# Fitting a helical minibinder to a YceI-like domain

The binder covered a stretch of β-strands and their flanking loops on a lipid/polyisoprenoid-binding YceI-like domain-containing protein from Chryseobacterium. This surface mixes exposed aromatic and aliphatic side chains with charged ones, many of them acidic. All structures and binding outcomes here came from computation, and none was measured.

Target sequence: MKIDKIKDSLAEKISNDYGTWHTVLNNTQSKNYVCNHWKVEINPRDIEIDIPNGTFSANDGFFSSNVKLGSSSDEKDIFYNKAFTAKGKFEFETKFDNASSLKIGEIDIEIEIDIF

Starting binder, 94 residues: MSIEKIVEYEQLSNKILEKIEKEVKKRIKKYKDGNSEDQKKLEDEAFELLKKEVDRYFSPDDYDKKEREELKDRAYSELQSLIKIFIRRLFREQ

Predicted starting complex, target first:
């Protein structure tokens, strides 16, 4: 079992879970925010895992995006740089290649976007 | 909070972050191996600079007293997190 490969796989799966990111960004944004394209960066070495319990925690994630604020008649563009955490559960579906058989469940993203 | 104030906050925060990142890039050259002690020292230096820049960019001329303190506290907390990430990345790239 290779811990480094598991962390690499987790970082990729978290970053590429576009459905989860869409949901988080839509639910935490007022209608004054439009965030259509974003970049997520997680260093695999910053991921903590607990294999007996099948949990992970990515504590130093980086989110960036160009965001449009305001109504259609008075839109302003700004660049967001936000830190985030991502937590969840994982399991292995096969016994042969633990990293390649890695499956993650629901990801809990904490990101501070429009909290004023 | 108005959209204009939100935009201003994010623009000021981005300017502060850029300034701190440039200074961190200069200072990291003194810390060769990036061990945890060096990382904390550079973080402490960056956090001192952050406090000064937050105080400067959120001018008392532009904000009432209560609003200014809330914005400064929020900017400091948010930018601390980003600076920690930035410093960690720089040490790993060396």
């Amino acid at each position: 079992m290779k811990i480094d490969k598991i962390k690499d796989s987790l970082a990729e799966k978290i970053s590429n879970d576009y459905g989860t990111w869409h949901t988080v960004l839509n639910n935490t944004q007022s209608k004054n925010y439009v965030c259509n394209h974003w970049k997520v960066e997680i260093n695999p070495r910053d991921i903590e895992i607990d294999i007996p319990n099948g949990t992970f925690s990515a504590n130093d994630g980086f989110f960036s995006s160009n965001v449009k604020l305001g109504s259609s008649s008075d839109e302003k563009d700004i660049f967001y740089n936000k830190a985030f955490t991502a937590k969840g559960k994982f399991e292995f579906e096969t016994k042969f290649d633990n990293a390649s058989s890695l499956k993650i469940g629901e990801i809990d993203i904490e990101i501070e976007i429009d909290i004023f | 909070m108005s959209i204009e104030k939100i935009v201003e906050y994010e623009q000021l925060s981005n300017k502060i972050l850029e300034k701190i990142e440039k200074e961190v890039k200069k200072r990291i050259k003194k810390y060769k191996d990036g061990n945890s002690e060096d990382q904390k020292k550079l973080e402490d230096e960056a956090f001192e600079l952050l406090k000064k820049e937050v105080d400067r960019y959120f001018s008392p001329d532009d904000y009432d007293k209560k609003e200014r303190e809330e914005l400064k506290d929020r900017a400091y907390s948010e930018l601390q997190s980003l600076i920690k990430i930035f410093i960690r990345r720089l040490f790993r790239e060396q």

In the starting model, binder helix 1 lay against target L69, I78 and Y80, with binder N14 hydrogen-bonded to target F79 and N81. On helix 3, binder L82 packed against the strands, while R88, R89 and R92 met target E41, D46 and D60. A script chose the substitutions, making each candidate from the current lead.

## 1. S77→R/S81→K

With S77→R/S81→K in helix 3, computed binding went up. Binder S77 had no steady contact, whereas R77 formed a salt bridge with target E112. Binder S81 had only grazed target A83, and K81 packed against it. Longer side chains probably spanned gaps that serine could not, though their separate contributions were unresolved. This candidate became the current lead.

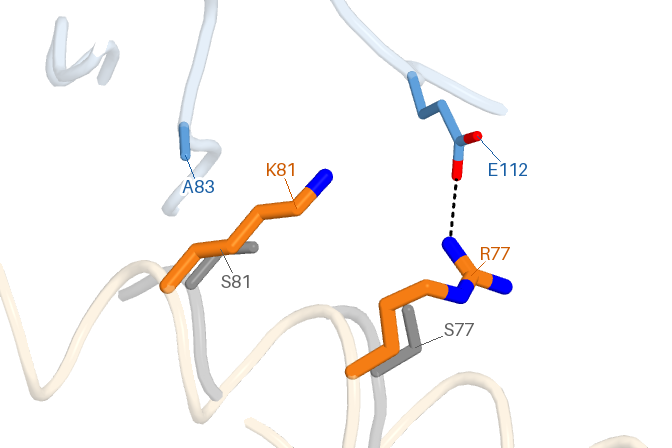
S77→R/S81→K beside target A83 and E112, with old side chains in gray, new ones in orange and target residues in blue. In every panel, a dashed line is a polar contact in that particular model; only those that persist from model to model count as bonds in the text.

## 2. K81→F/L82→Q

The helix 3 pair K81→F/L82→Q made the modelled interaction much weaker. Binder F81 still packed on target A83. Binder L82, however, had nestled among target F62, N81, K82 and A83, and glutamine kept only the F62 packing while hydrogen-bonding to the N81 backbone. Binder N14 and L17 also lost target N81. Disturbing the leucine's fit was a plausible cause, though phenylalanine may have contributed. The lead stood.

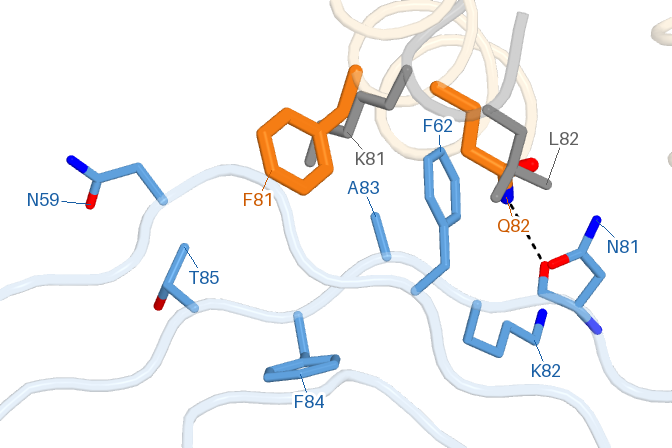
K81→F/L82→Q with target F62, N81, K82 and A83 among the residues shown.

## 3. S59→N

S59→N left computed binding about the same. Neither side chain at this binder loop position touched the target steadily, so exchanging small polar residues presumably mattered little. It was not kept.

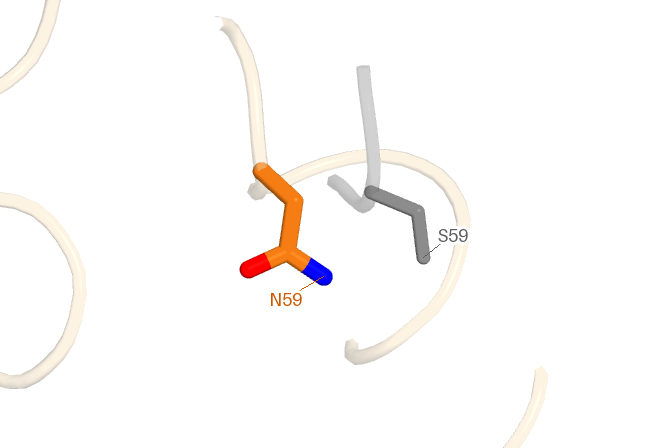
S59→N, with no target residue near enough to draw.

## 4. S36→D/R74→K

The predicted effect of S36→D/R74→K was neutral. Binder position 36, in helix 2, made no steady contact either way. In helix 3, R74 had formed a salt bridge with target D114 while sitting near the like charge of target K82. Lysine instead hydrogen-bonded to the D114 backbone and packed on target I115, apparently an even trade. Neither substitution was retained.

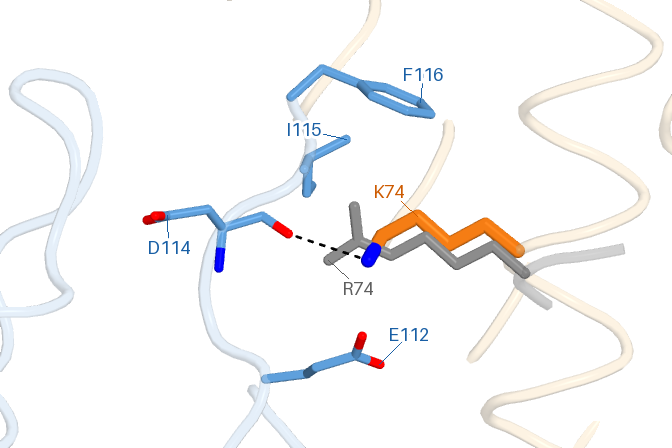
R74→K next to target E112, D114, I115 and F116.

## 5. R74→K

On its own, R74→K made the binder about as likely to bind as the lead, by the model. This time the lysine traded arginine's bridge to target D114 for one to E112, and packed on target I115 and F116. This loop seemed to offer a flexible cation several comparable arrangements. Arginine stayed.

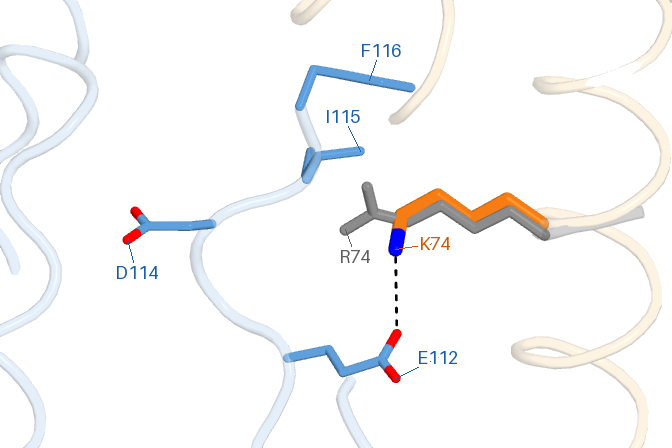
R74→K alone, shown with target E112, D114, I115 and F116.

## 6. K81→L/R88→A

K81→L/R88→A, both in helix 3, was predicted to destabilize the complex. Binder L81 preserved the packing on target A83, but A88 could not replace arginine's salt bridges to target D46 and D60. Leaving those carboxylates without that partner was the likelier cost, although neither substitution was tested alone. Both were dropped.

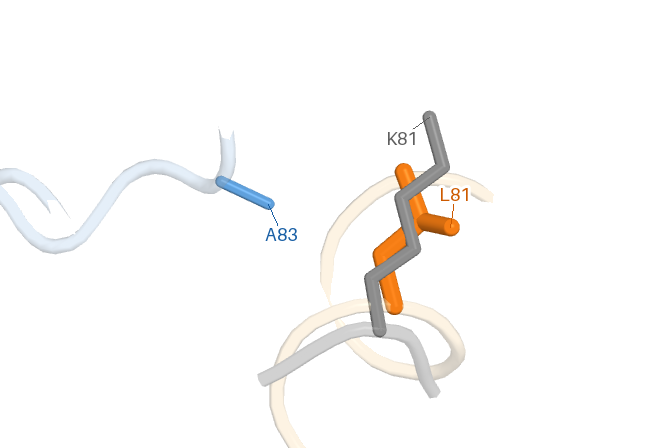
K81→L beside target A83.

## 7. I3→Y/R77→M

Computed binding went down with I3→Y/R77→M. In helix 1, the lead's I3 only brushed target G70, while tyrosine packed on target N32 and L69. Uncharged M77 lost the salt bridge to target E112, and binder V7 came off target K76. These losses may have outweighed the ring's added packing, and the lead was unchanged.

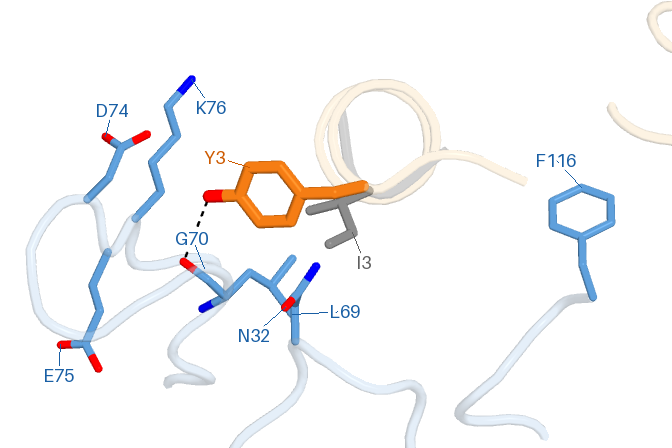
I3→Y among target residues including N32, L69, G70 and K76.

## 8. E78→R

The charge reversal E78→R in helix 3 had a negative predicted effect. Binder E78 had paired with target K82, despite lying near target E112. Arginine found a bridge to target D114 but placed a positive charge beside K82, and the hydrogen bond from binder N14 to target N81 disappeared. Complementing the lysine seemed more useful than reaching another acid, so glutamate remained.

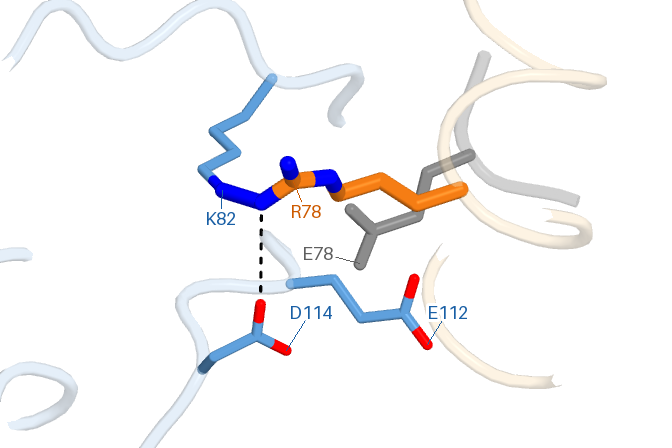
E78→R with target K82, E112 and D114.

## 9. I3→K/L82→I

I3→K/L82→I left the binder far less likely to bind, by the model. Binder K3 merely skimmed target N32, much as isoleucine had skimmed G70. Binder I82 held target F62 but lost N81, K82 and A83, while binder N14, L17 and K81 also shed contacts. Isoleucine is as hydrophobic as leucine but branches nearer the backbone, suggesting a problem of shape, with K3's share unknown. The pair was discarded.

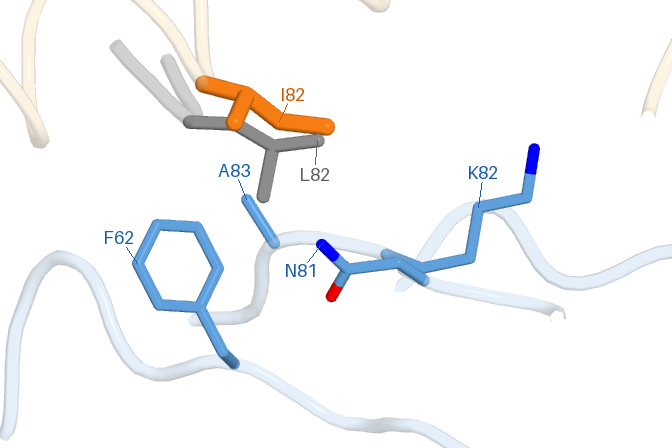
L82→I facing target F62, N81, K82 and A83.

## 10. L82→M/R92→K

The modelled interaction got weaker with L82→M/R92→K in helix 3. Methionine reached the same target residues as leucine, yet binder N14 and L17 lost target N81, and binder K81 lost target A83. Binder K92 gave up arginine's hydrogen bond to target N43 and salt bridge to D46, retaining only glancing contacts. Either altered packing or the missing guanidinium could have been responsible. Neither change went forward.

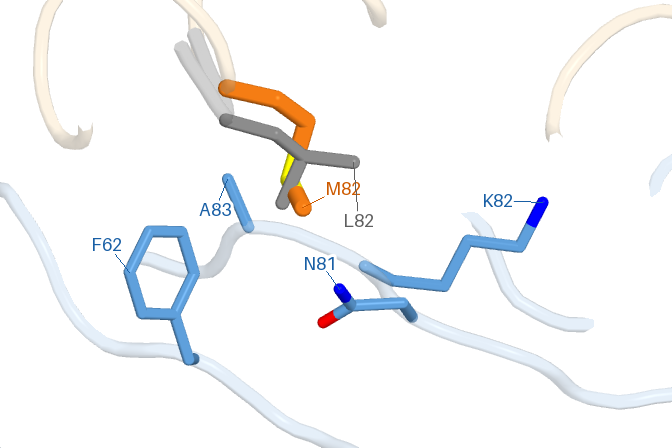
L82→M against target F62, N81, K82 and A83.

## 11. M1→F/Q11→E

M1→F/Q11→E produced no appreciable change in computed binding. At the binder's N-terminus, phenylalanine packed on target F116, which methionine had touched lightly. In helix 1, E11 lost glutamine's faint contact with target D77. These peripheral contacts appeared to count for little, and the lead was retained.

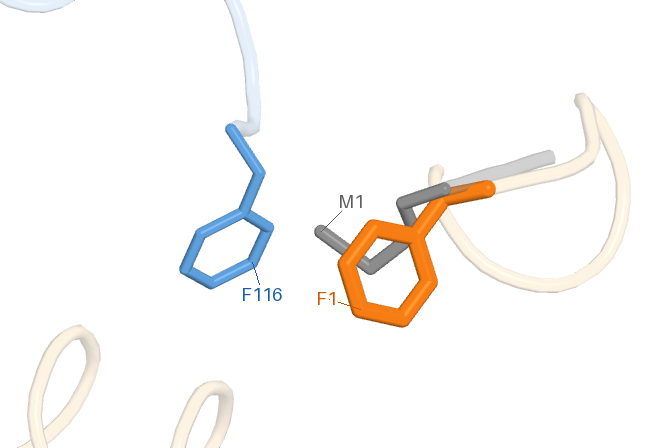
M1→F alongside target F116.

## 12. K81→L/I85→Q

K81→L/I85→Q in helix 3 was predicted to destabilize the complex severely. In the lead, binder K81 packed on target A83 and binder I85 on target D60. The candidate could not be placed reliably on the target, so its contacts offered no explanation. Since L81 had been accommodated in candidate 6, suspicion fell on the polar glutamine, without proof. The candidate was set aside.

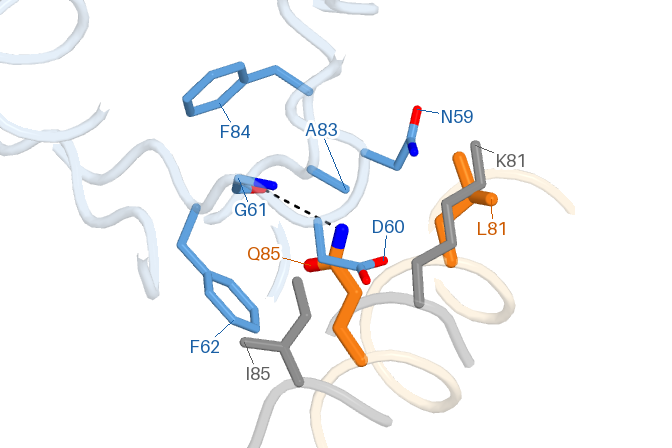
K81→L/I85→Q with target residues including D60, F62 and A83.

## 13. I3→F/N14→V

For I3→F/N14→V in helix 1, the predicted effect was negative. Binder F3 exchanged a slight touch on target G70 for packing on N32 and Y33. Valine, lacking an amide, lost asparagine's hydrogen bonds to target N81 and the F79 backbone. Binder I6 and V7 lost packing too, suggesting that the helix sat less well. Both substitutions were rejected.

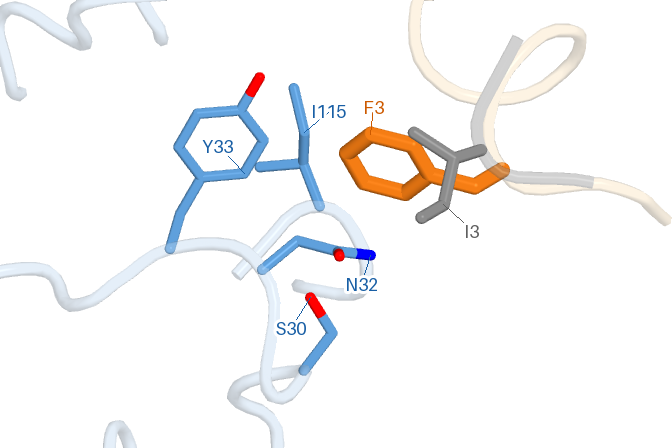
I3→F near target N32 and Y33, with the old binder laid onto the new pose.

## 14. Q39→E/K84→R

Q39→E/K84→R made the modelled interaction stronger. Neither binder position, in helices 2 and 3 respectively, contacted the target steadily before or after. Binder L71 gained packing on target F116, but had also done so in candidates 5 and 11 without benefit, so the contacts did not explain the result. This became the current lead.

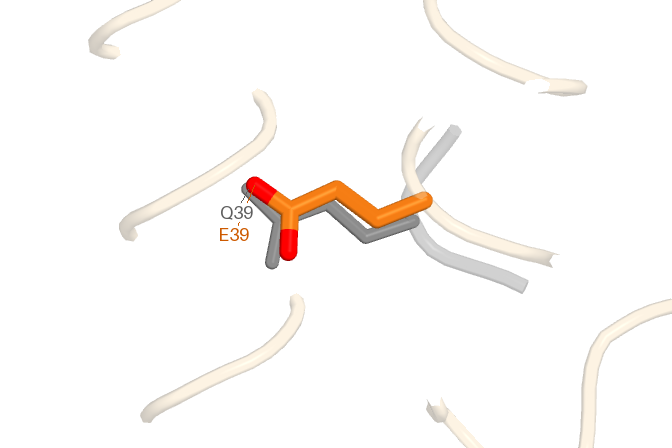
Q39→E, with no target residue within drawing range.

## 15. L90→Y

Computed binding held roughly level with L90→Y. This helix 3 position had no steady target contact with either side chain, probably leaving the ring nothing to add. Binder R92 no longer sat near the like charge of target R45, to no evident advantage. Leucine was kept.

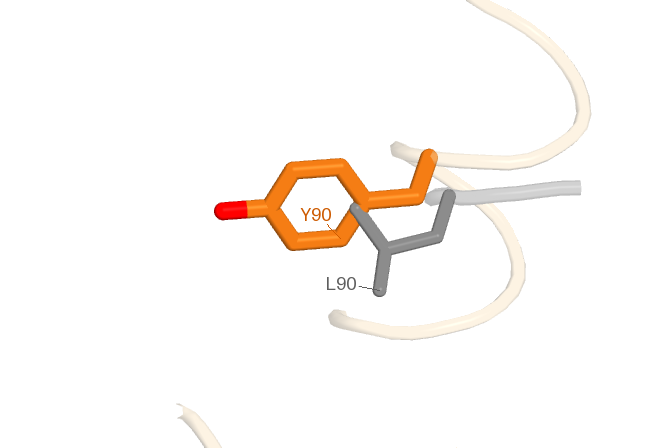
L90→Y, with no target residue close enough to show.

## 16. V7→S/L17→Y

With V7→S/L17→Y in helix 1, computed binding went down sharply. Binder V7 had packed on target K76, whereas serine touched I78. Binder L17 had packed on target N81, but tyrosine found no steady partner, and binder N14 lost its hydrogen bond to N81. A small polar group and a bulky ring probably suited this face poorly, though the blame could not be divided. The lead stayed as it was.

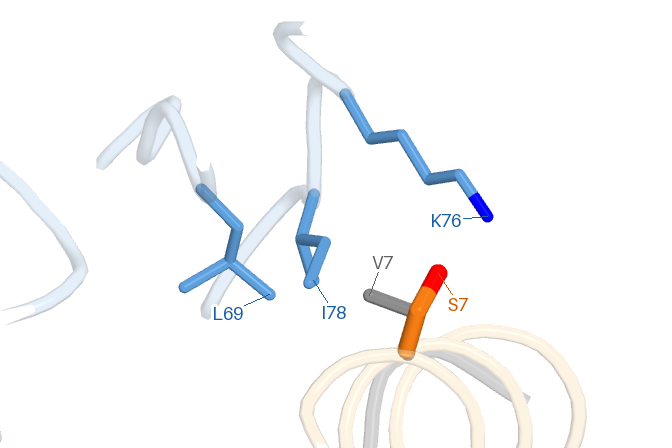
V7→S beside target L69, K76 and I78.

## 17. R88→K

R88→K in helix 3 made the binder more likely to bind, by the model. Lysine kept arginine's salt bridges to target D46 and D60. Its compact ammonium group may have fitted between the carboxylates better, but the unchanged partners did not establish why. The substitution was carried forward.

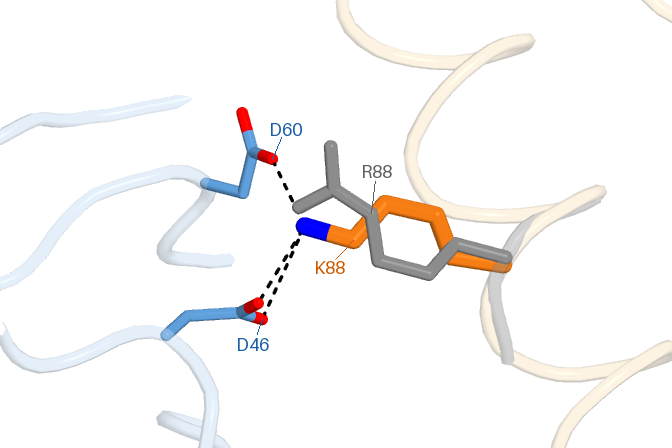
R88→K with target D46 and D60.

## The final design and what the target wants

Candidate 17 was the best overall, carrying Q39→E/S77→R/S81→K/K84→R/R88→K. It had a confidently modelled interface and was far more likely to bind than the starting design, by the model.

Final sequence: MSIEKIVEYEQLSNKILEKIEKEVKKRIKKYKDGNSEDEKKLEDEAFELLKKEVDRYFSPDDYDKKEREELKDRAYRELQKLIRIFIKRLFREQ

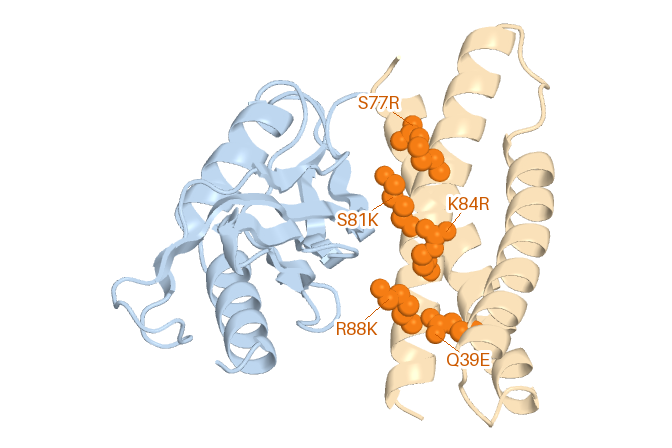
The final complex, with the target pale blue, the binder pale orange and side chains that differ from the start as orange spheres.

The predictions favored leucine at binder position 82, fitted against target F62, N81, K82 and A83, with I85 and the long side chain of K81 packing nearby. Along helix 1, they favored aliphatic V7 and L17 and an N14 amide able to hydrogen-bond to the target F79 backbone. These preferences were inferred from paired substitutions.

Around that packing, the model favored locally matched charges: binder R77 toward target E112, a cation at 88 toward target D46 and D60, preferably lysine, and R92 toward target D46. Binder position 78 did better acidic, near target K82, while 74 accepted arginine or lysine. Binder E10 and R89, paired with target K82 and E41 respectively, were never varied.

The predictions argued against reversing the charge at binder position 78 and, less directly, against reshaping L82, making V7 or I85 polar, or stripping the charge from 77 or 88. Added aromatic packing at the binder's N-terminal end never came with a predicted gain.